Side-chain swaps in a minibinder against an Alternaria SH3b domain-containing protein

The target is an SH3b domain-containing protein from Alternaria.

Target sequence: MKVTALALAFLTSTAFALDPTVARRDPAAEMEKRAVVGATVLVDGLRYRTCPKTSCTAPGQYAKGTKIKLSCYTRTDTTTVNGDKGWAKVSGGVGNGRWVAMAKGTYVTWDAPLNAC

Starting binder, the first baseline: SNPNRDAEDAWRTMQAMRAGRATERQLLRTRRLLREWIRVAPDDQRANFERQYRKVERALRRVRAQ

Predicted structure:
Amino acid sequence: MKVTALALAFLTSTAFALDPTVARRDPAAEMEKRAVVGATVLVDGLRYRTCPKTSCTAPGQYAKGTKIKLSCYTRTDTTTVNGDKGWAKVSGGVGNGRWVAMAKGTYVTWDAPLNAC
Amino acid sequence: SNPNRDAEDAWRTMQAMRAGRATERQLLRTRRLLREWIRVAPDDQRANFERQYRKVERALRRVRAQ
């Protein structure tokens, strides 16, 4: 008697349900691997904004030399600043979840490649 | 190695360099990373890394002259 049907049932019910190595849902490890990128503000009055456009409200601004962390960037539906459509999302601290213009690294400098959001 | 660890190491080196505390080993590692990132980065990020590369080169010359 072939156990082919039983083997399919075992693979379906046992290996996929109970094996943590097949879990594609490991967001903590995935978020850790996309660690935030360090950055330094280069100008006084760099605004952080509620959306990646200069028309969006700016709840505040950074002083020159402020150290921030950036999680990702977008070029979609953004204001172009200094010839650059890129805006970076601030991660943690003052301005968490807000956006700064990348402006070809003339307003802020970041210390590793940013991934797209 | 791990791209996220490389990013963290570069960040630490840049902070140390700005504070005048970066070692030659840290600067050499970061220069290698910046050279690779300049080669592979999206065009709109390249100017940022080229500027950093020049700063690291200058810091290396200072450290080696001591």

All structures and effects on binding described here are computed predictions, not laboratory measurements.

Mutant 1. Trp11Glu replaces a tryptophan in the binder's first helix that rests against the target's Gly38, Lys69 and Asp111. In silico, predicted affinity falls far below that of the baseline, so Trp11 stays. The mutant cannot be placed reliably on the target. The likely cost is twofold: a broad ring is lost, and a negative charge arrives near the target's acidic Asp111.

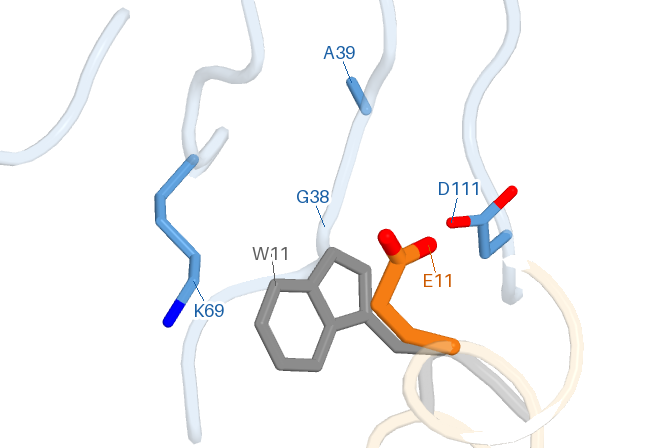
Trp11Glu laid onto the baseline pose, with the old side chain in gray, the new one in orange, and target residues Gly38, Ala39, Lys69 and Asp111 in blue. Only one of the repeated predictions is pictured each time, with dashes for its possible hydrogen bonds; the text goes by what most predictions agree on, which may be fewer bonds.

Mutant 2. Asn48Thr alters a residue in the binder's third helix that hydrogen-bonds to Thr109 and the backbone of Trp110 on a target strand, while also leaning on Trp110. The swap is predicted to make the binder far less potent than the baseline and is dropped. No dependable binding geometry emerges. Threonine is also polar, but its short, branched side chain probably cannot reproduce the bonds of an amide.

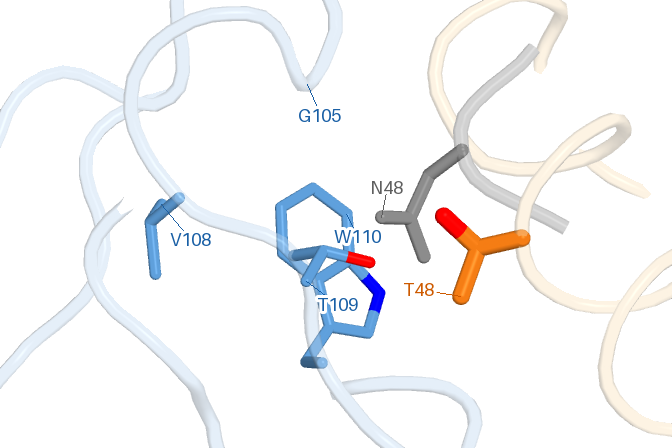
Asn48Thr beside target residues Gly105, Val108, Thr109 and Trp110.

Mutant 3. Phe49Pro exchanges a third-helix ring that lies against the target's Trp110, Ala112 and Pro113. Judged against the baseline, the modelled hold on the target is far looser, and Phe49 remains. The mutant's placement is uncertain. Proline offers less nonpolar surface and lacks the backbone NH that a helix uses for hydrogen bonding, so both packing and fold may suffer.

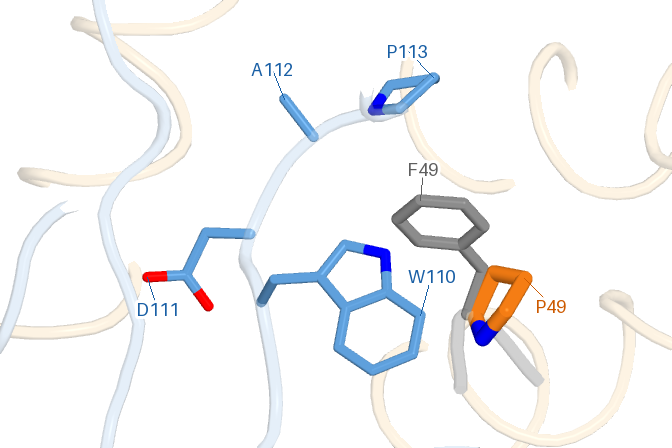
Phe49Pro overlaid on the baseline pose, with target residues Trp110, Asp111, Ala112 and Pro113.

Mutant 4. Arg51Thr shortens a third-helix side chain that hydrogen-bonds to the backbone of Gly105 in a target loop. Computed affinity is on par with the baseline, which is left unchanged. Thr51 makes no lasting contact with the target. The arginine's bond therefore seems to contribute little, a reminder that a visible contact need not be an important one.

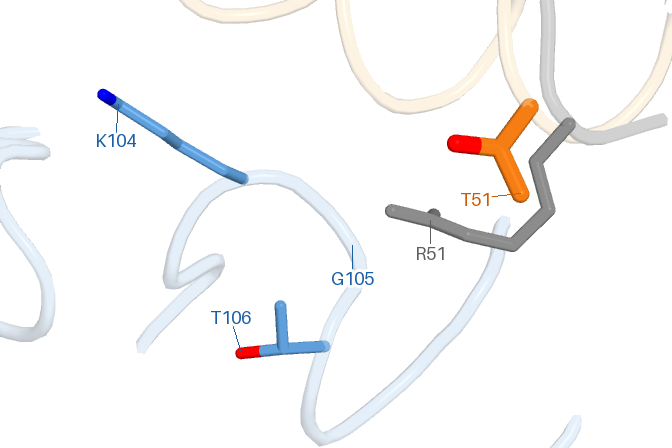
Arg51Thr near target residues Lys104, Gly105 and Thr106.

Mutant 5. Gln45Leu replaces a third-helix glutamine that sits against the target's Trp110 and hydrogen-bonds both to that residue and to the backbone of Leu114. The swap is expected to leave the binder much less potent than the baseline and is set aside. The predicted complex is too uncertain to show new contacts. Leucine has similar bulk but no polar group, which suggests that the amide's hydrogen bonds matter here.

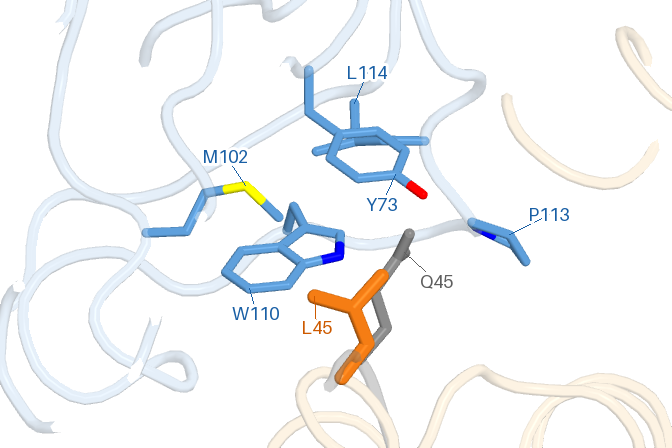
Gln45Leu laid onto the baseline pose among target residues Tyr73, Met102, Trp110, Pro113 and Leu114.

Mutant 6. Phe49Leu puts an aliphatic side chain where the binder's ring covers the target's Trp110, Ala112 and Pro113. Compared with the baseline, the predicted grip is looser, so phenylalanine stays. No trustworthy arrangement of the complex is found. The loss is milder than with proline, plausibly because leucine suits a helix and keeps some hydrophobic bulk, although it lacks the flat aromatic face.

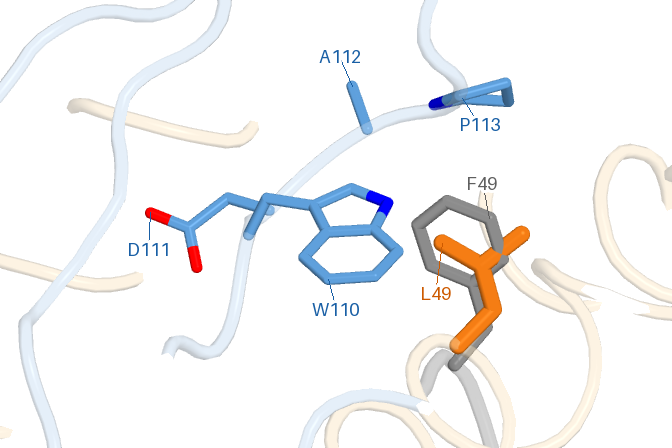
Phe49Leu with target residues Trp110, Asp111, Ala112 and Pro113.

Mutant 7. Phe49Arg brings a long, positive side chain to the same binder position, where phenylalanine meets the target's Trp110, Ala112 and Pro113. Modelled affinity drops sharply relative to the baseline, and the swap is discarded. How this mutant would dock is unclear. A largely nonpolar patch probably cannot repay the cost of stripping water from a charged group.

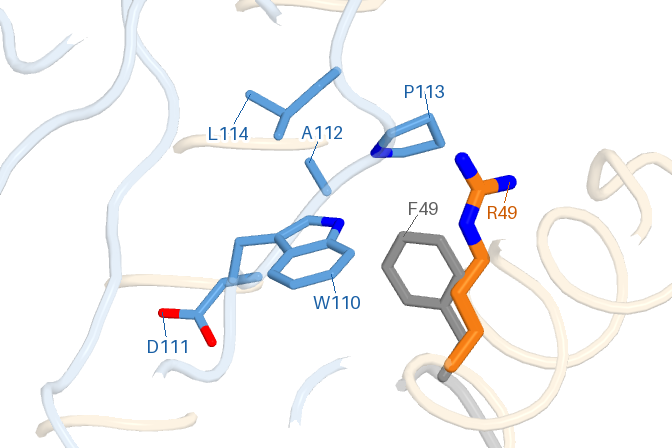
Phe49Arg superimposed on the baseline pose, with target residues Trp110 through Leu114.

Mutant 8. Arg18Lys changes a first-helix arginine that hydrogen-bonds to the target's Thr40 and forms a salt bridge with its Asp111. The prediction makes the binder less potent than the baseline, so Arg18 is retained. The new contacts cannot be read with confidence. Lysine preserves the charge, but in this baseline the longer reach and forked tip of arginine may be needed to engage both partners.

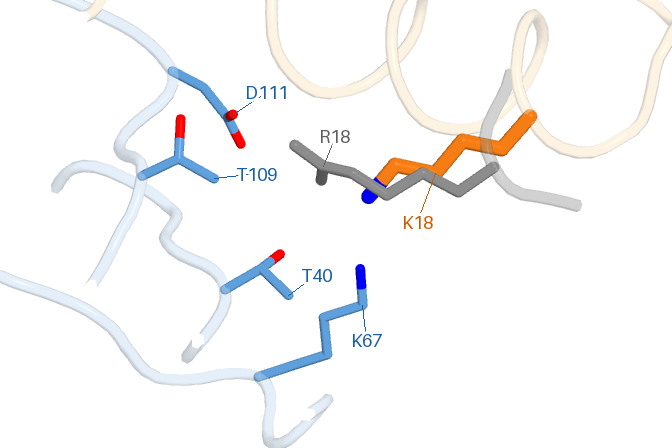
Arg18Lys near target residues Thr40, Lys67, Thr109 and Asp111.

Mutant 9. Pro42Trp places a large ring in a binder loop, where proline only grazes the target's Tyr73. Set against the baseline, the computed hold is neither firmer nor looser, and the swap is not carried forward. Trp42 also just brushes Tyr73. Extra bulk apparently gains nothing when it does not settle against the target.

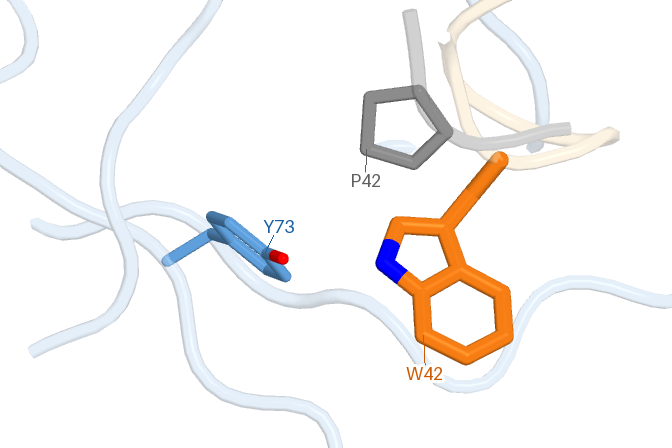
Pro42Trp and target residue Tyr73.

Mutant 10. Asn48Val removes the third-helix amide that bonds to the target's Thr109 and to the backbone of the adjacent Trp110. In silico, predicted affinity declines steeply from the baseline, so Asn48 stays. The mutant has no well-defined position on the target. Valine and threonine both branch close to the backbone and both lack an amide, so their shared result points to a need for asparagine's shape and bonding pattern.

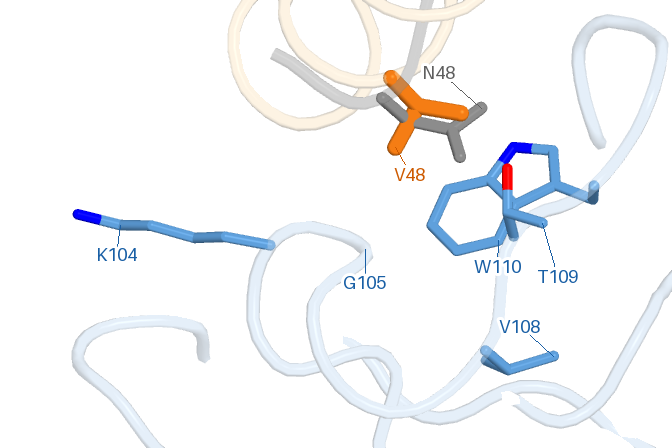
Asn48Val with target residues Lys104, Gly105, Val108, Thr109 and Trp110.

Mutant 11. Arg18Pro puts proline into the first helix, in place of the arginine linking the target's Thr40 and Asp111. The swap is predicted to render the binder less potent than the baseline and is not kept. The bound geometry is again unreliable. Proline can make neither polar contact and may disturb the helix, though the similar result with lysine suggests that losing arginine is explanation enough.

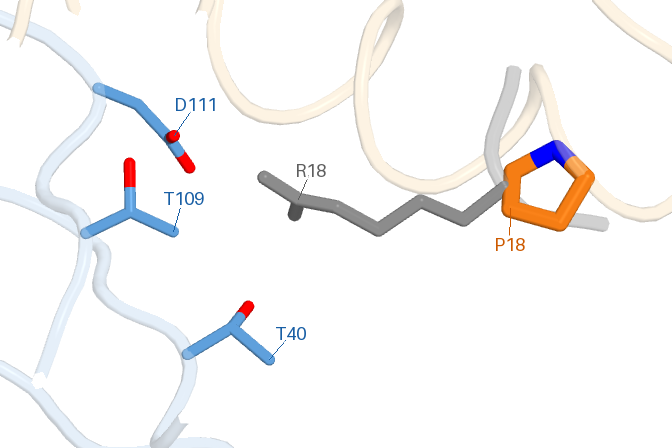
Arg18Pro laid onto the baseline pose beside target residues Thr40, Thr109 and Asp111.

Mutant 12. Arg51Lys trades one positive side chain for another where the third helix bonds to the backbone of the target's Gly105. Judged against the baseline, the modelled hold is looser, and Arg51 remains. Lys51 makes the same hydrogen bond, but the binder shifts on the target. Since threonine gives up this bond at no evident cost, the contacts do not explain the decline.

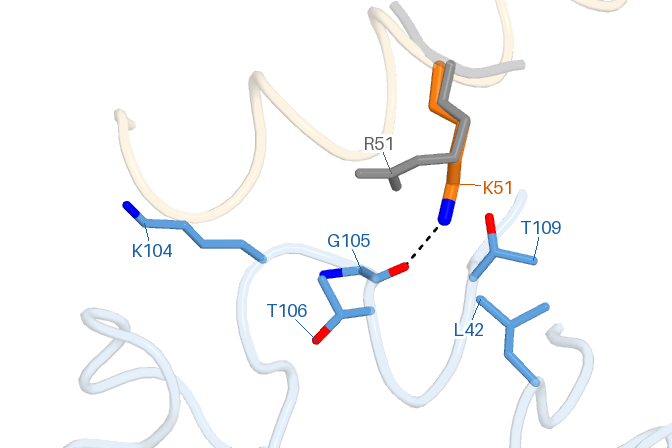
Arg51Lys with target residues Leu42, Lys104, Gly105, Thr106 and Thr109.

Mutant 13. Asp44Phe replaces a third-helix aspartate that touches the target's Arg75 and forms a salt bridge with it, while lying near the target's negatively charged Asp84. Computed affinity improves greatly, and this mutant becomes the baseline. Phe44 nestles against the target's Tyr73, Arg75 and Met102. Broader nonpolar packing, along with relief from repulsion by Asp84, probably outweighs the lost salt bridge. A charge pair is best assessed together with its surroundings.

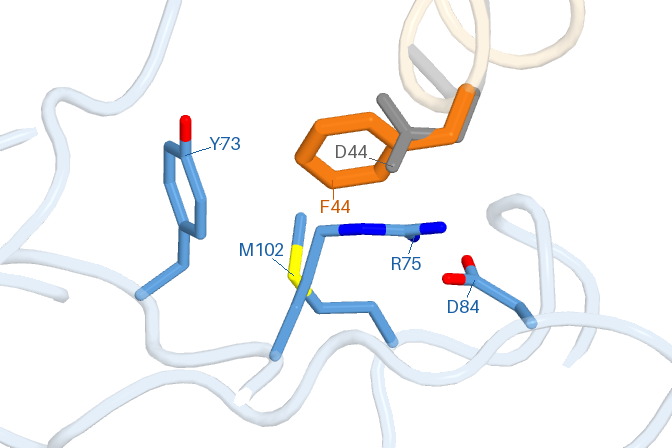
Asp44Phe among target residues Tyr73, Arg75, Asp84 and Met102.

Mutant 14. Met14Ser, made on the Phe44 baseline, shrinks a first-helix residue that presses against the target's Asp111. The swap is expected to make the binder more potent, and it joins the baseline. Ser14 hydrogen-bonds to Asp111, and the binder's Ala10 now touches that residue too. Meanwhile, Asp111 loses its salt bridge to the binder's Arg18 and its hydrogen bond to the binder's Gln52. A small hydroxyl plausibly suits the carboxylate better than methionine does, although several contacts change at once.

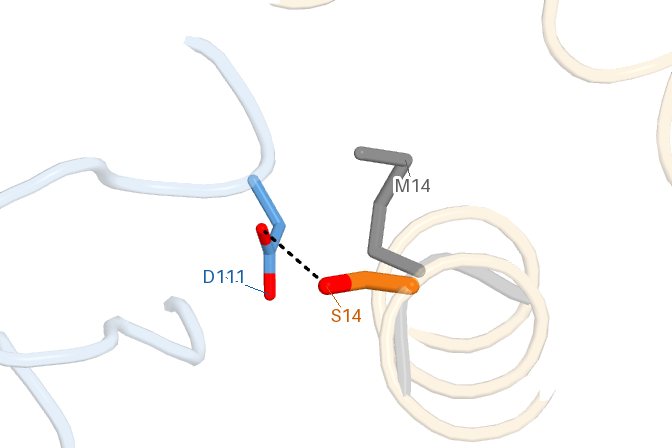
Met14Ser beside target residue Asp111.

Mutant 15. Asn4Glu adds a negative charge near the start of the first helix, where asparagine rests against Arg34 in a target loop. Relative to the baseline, the predicted grip is about the same, so Asn4 stays. Glu4 lies against the target's Ala35 and forms no salt bridge with Arg34. An opposite charge nearby evidently does not guarantee a useful pairing.

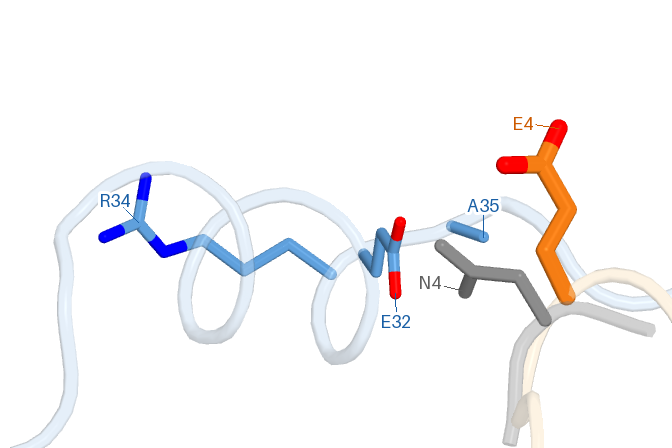
Asn4Glu near target residues Glu32, Arg34 and Ala35.

Mutant 16. Phe49Asp substitutes a short acid for the third-helix ring that spans the target's Trp110, Ala112 and Pro113. Modelled affinity falls far below the baseline, and the swap is rejected. Asp49 finds no stable partner. The binder's Phe44 and Gln45 both lose touch with the target's Met102, and Gln45 also loses its packing against Trp110, while the binder's Arg18 comes to rest on the target's Lys67. The ring thus appears to help seat its neighbors as well as cover its own patch.

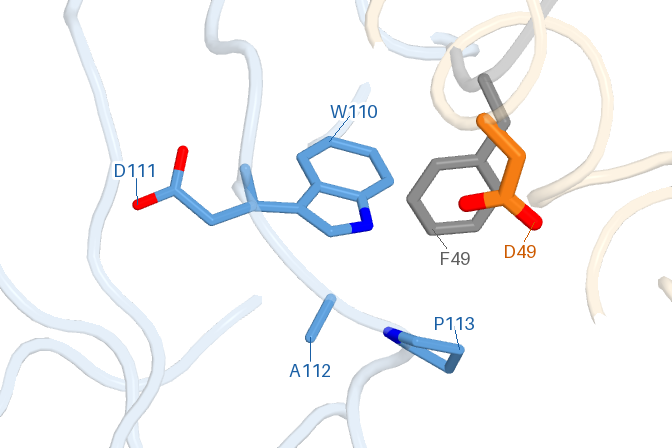
Phe49Asp with target residues Trp110, Asp111, Ala112 and Pro113.

Mutant 17. Gln52Asn trims one methylene from a third-helix amide that hydrogen-bonds to the target's Thr109 and the backbone of Trp110. The swap is predicted to render the binder more potent than the baseline, and it is carried forward with Phe44 and Ser14. Asn52 makes the same bonds, so the contacts alone do not account for the gain. One possibility is that a shorter side chain gives up less freedom on binding.

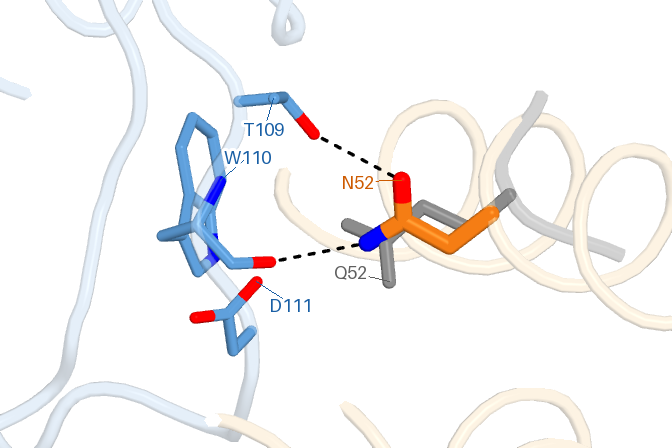
Gln52Asn beside target residues Thr109, Trp110 and Asp111.

Mutant 18. Arg18Lys is now made on a baseline in which the first-helix arginine lies against the target's Lys67, close to its like charge. Judged against this baseline, the computed hold is neither firmer nor looser, and Arg18 stays. Lys18 hydrogen-bonds to the backbone of the target's Gly65, while the binder's Ser14 switches its bond from the target's Asp111 to Lys67. The contrast with mutant 8 probably arises because arginine no longer links Thr40 and Asp111, leaving less to lose.

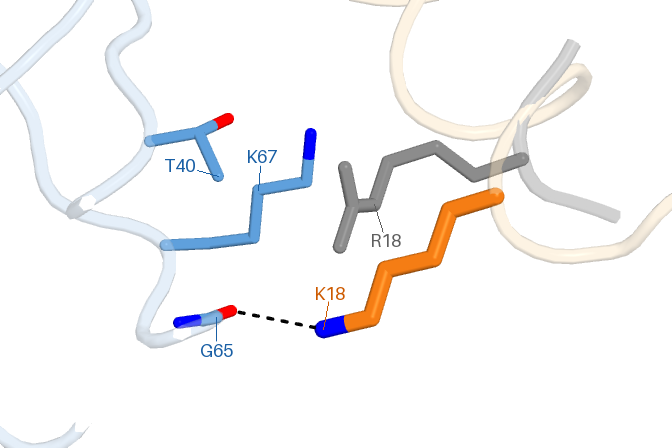
Arg18Lys with target residues Thr40, Gly65 and Lys67.

The best design in the series combines Asp44Phe, Met14Ser and Gln52Asn. It is predicted to bind far better than the starting binder, and its interface is modelled with confidence.

Final sequence: SNPNRDAEDAWRTSQAMRAGRATERQLLRTRRLLREWIRVAPDFQRANFERNYRKVERALRRVRAQ

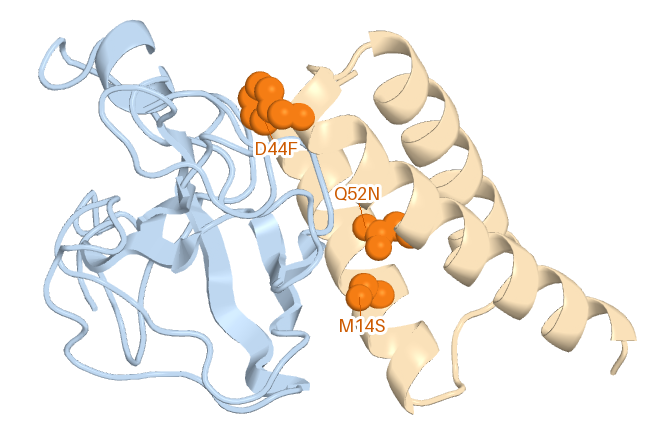
The whole final complex, with the target in pale blue, the binder in pale orange, and the side chains changed by Met14Ser, Asp44Phe and Gln52Asn as orange spheres.

The predictions favor a binder whose third helix combines aromatic packing with well-placed amides. Binder position 49 prefers phenylalanine against the target's Trp110, Ala112 and Pro113: leucine fares worse, and proline or either charge far worse. At binder position 44, phenylalanine against the target's Tyr73, Arg75 and Met102 gives the largest predicted gain. The binder's Gln45, Asn48 and Asn52 supply hydrogen bonds along the target stretch from Thr109 to Leu114. The amides at 45 and 48 are worth preserving, since every replacement tried there carries a large predicted loss, and the shorter amide is preferred at 52.

On the binder's first helix, the predictions favor the large ring of Trp11 against the target's Gly38 and Lys69, and a small hydrogen-bond donor at position 14 facing the target's Asp111. Arginine at binder position 18 seems to matter mainly when it can link the target's Thr40 and Asp111. Binder positions 4, 42 and 51 yield no predicted gain from the swaps tried, and lysine at 51 is disfavored. The main things to avoid are an acid in place of Trp11, charge in place of Phe49, proline in the contacting helices, and the loss of the amides that bond to the target's backbone.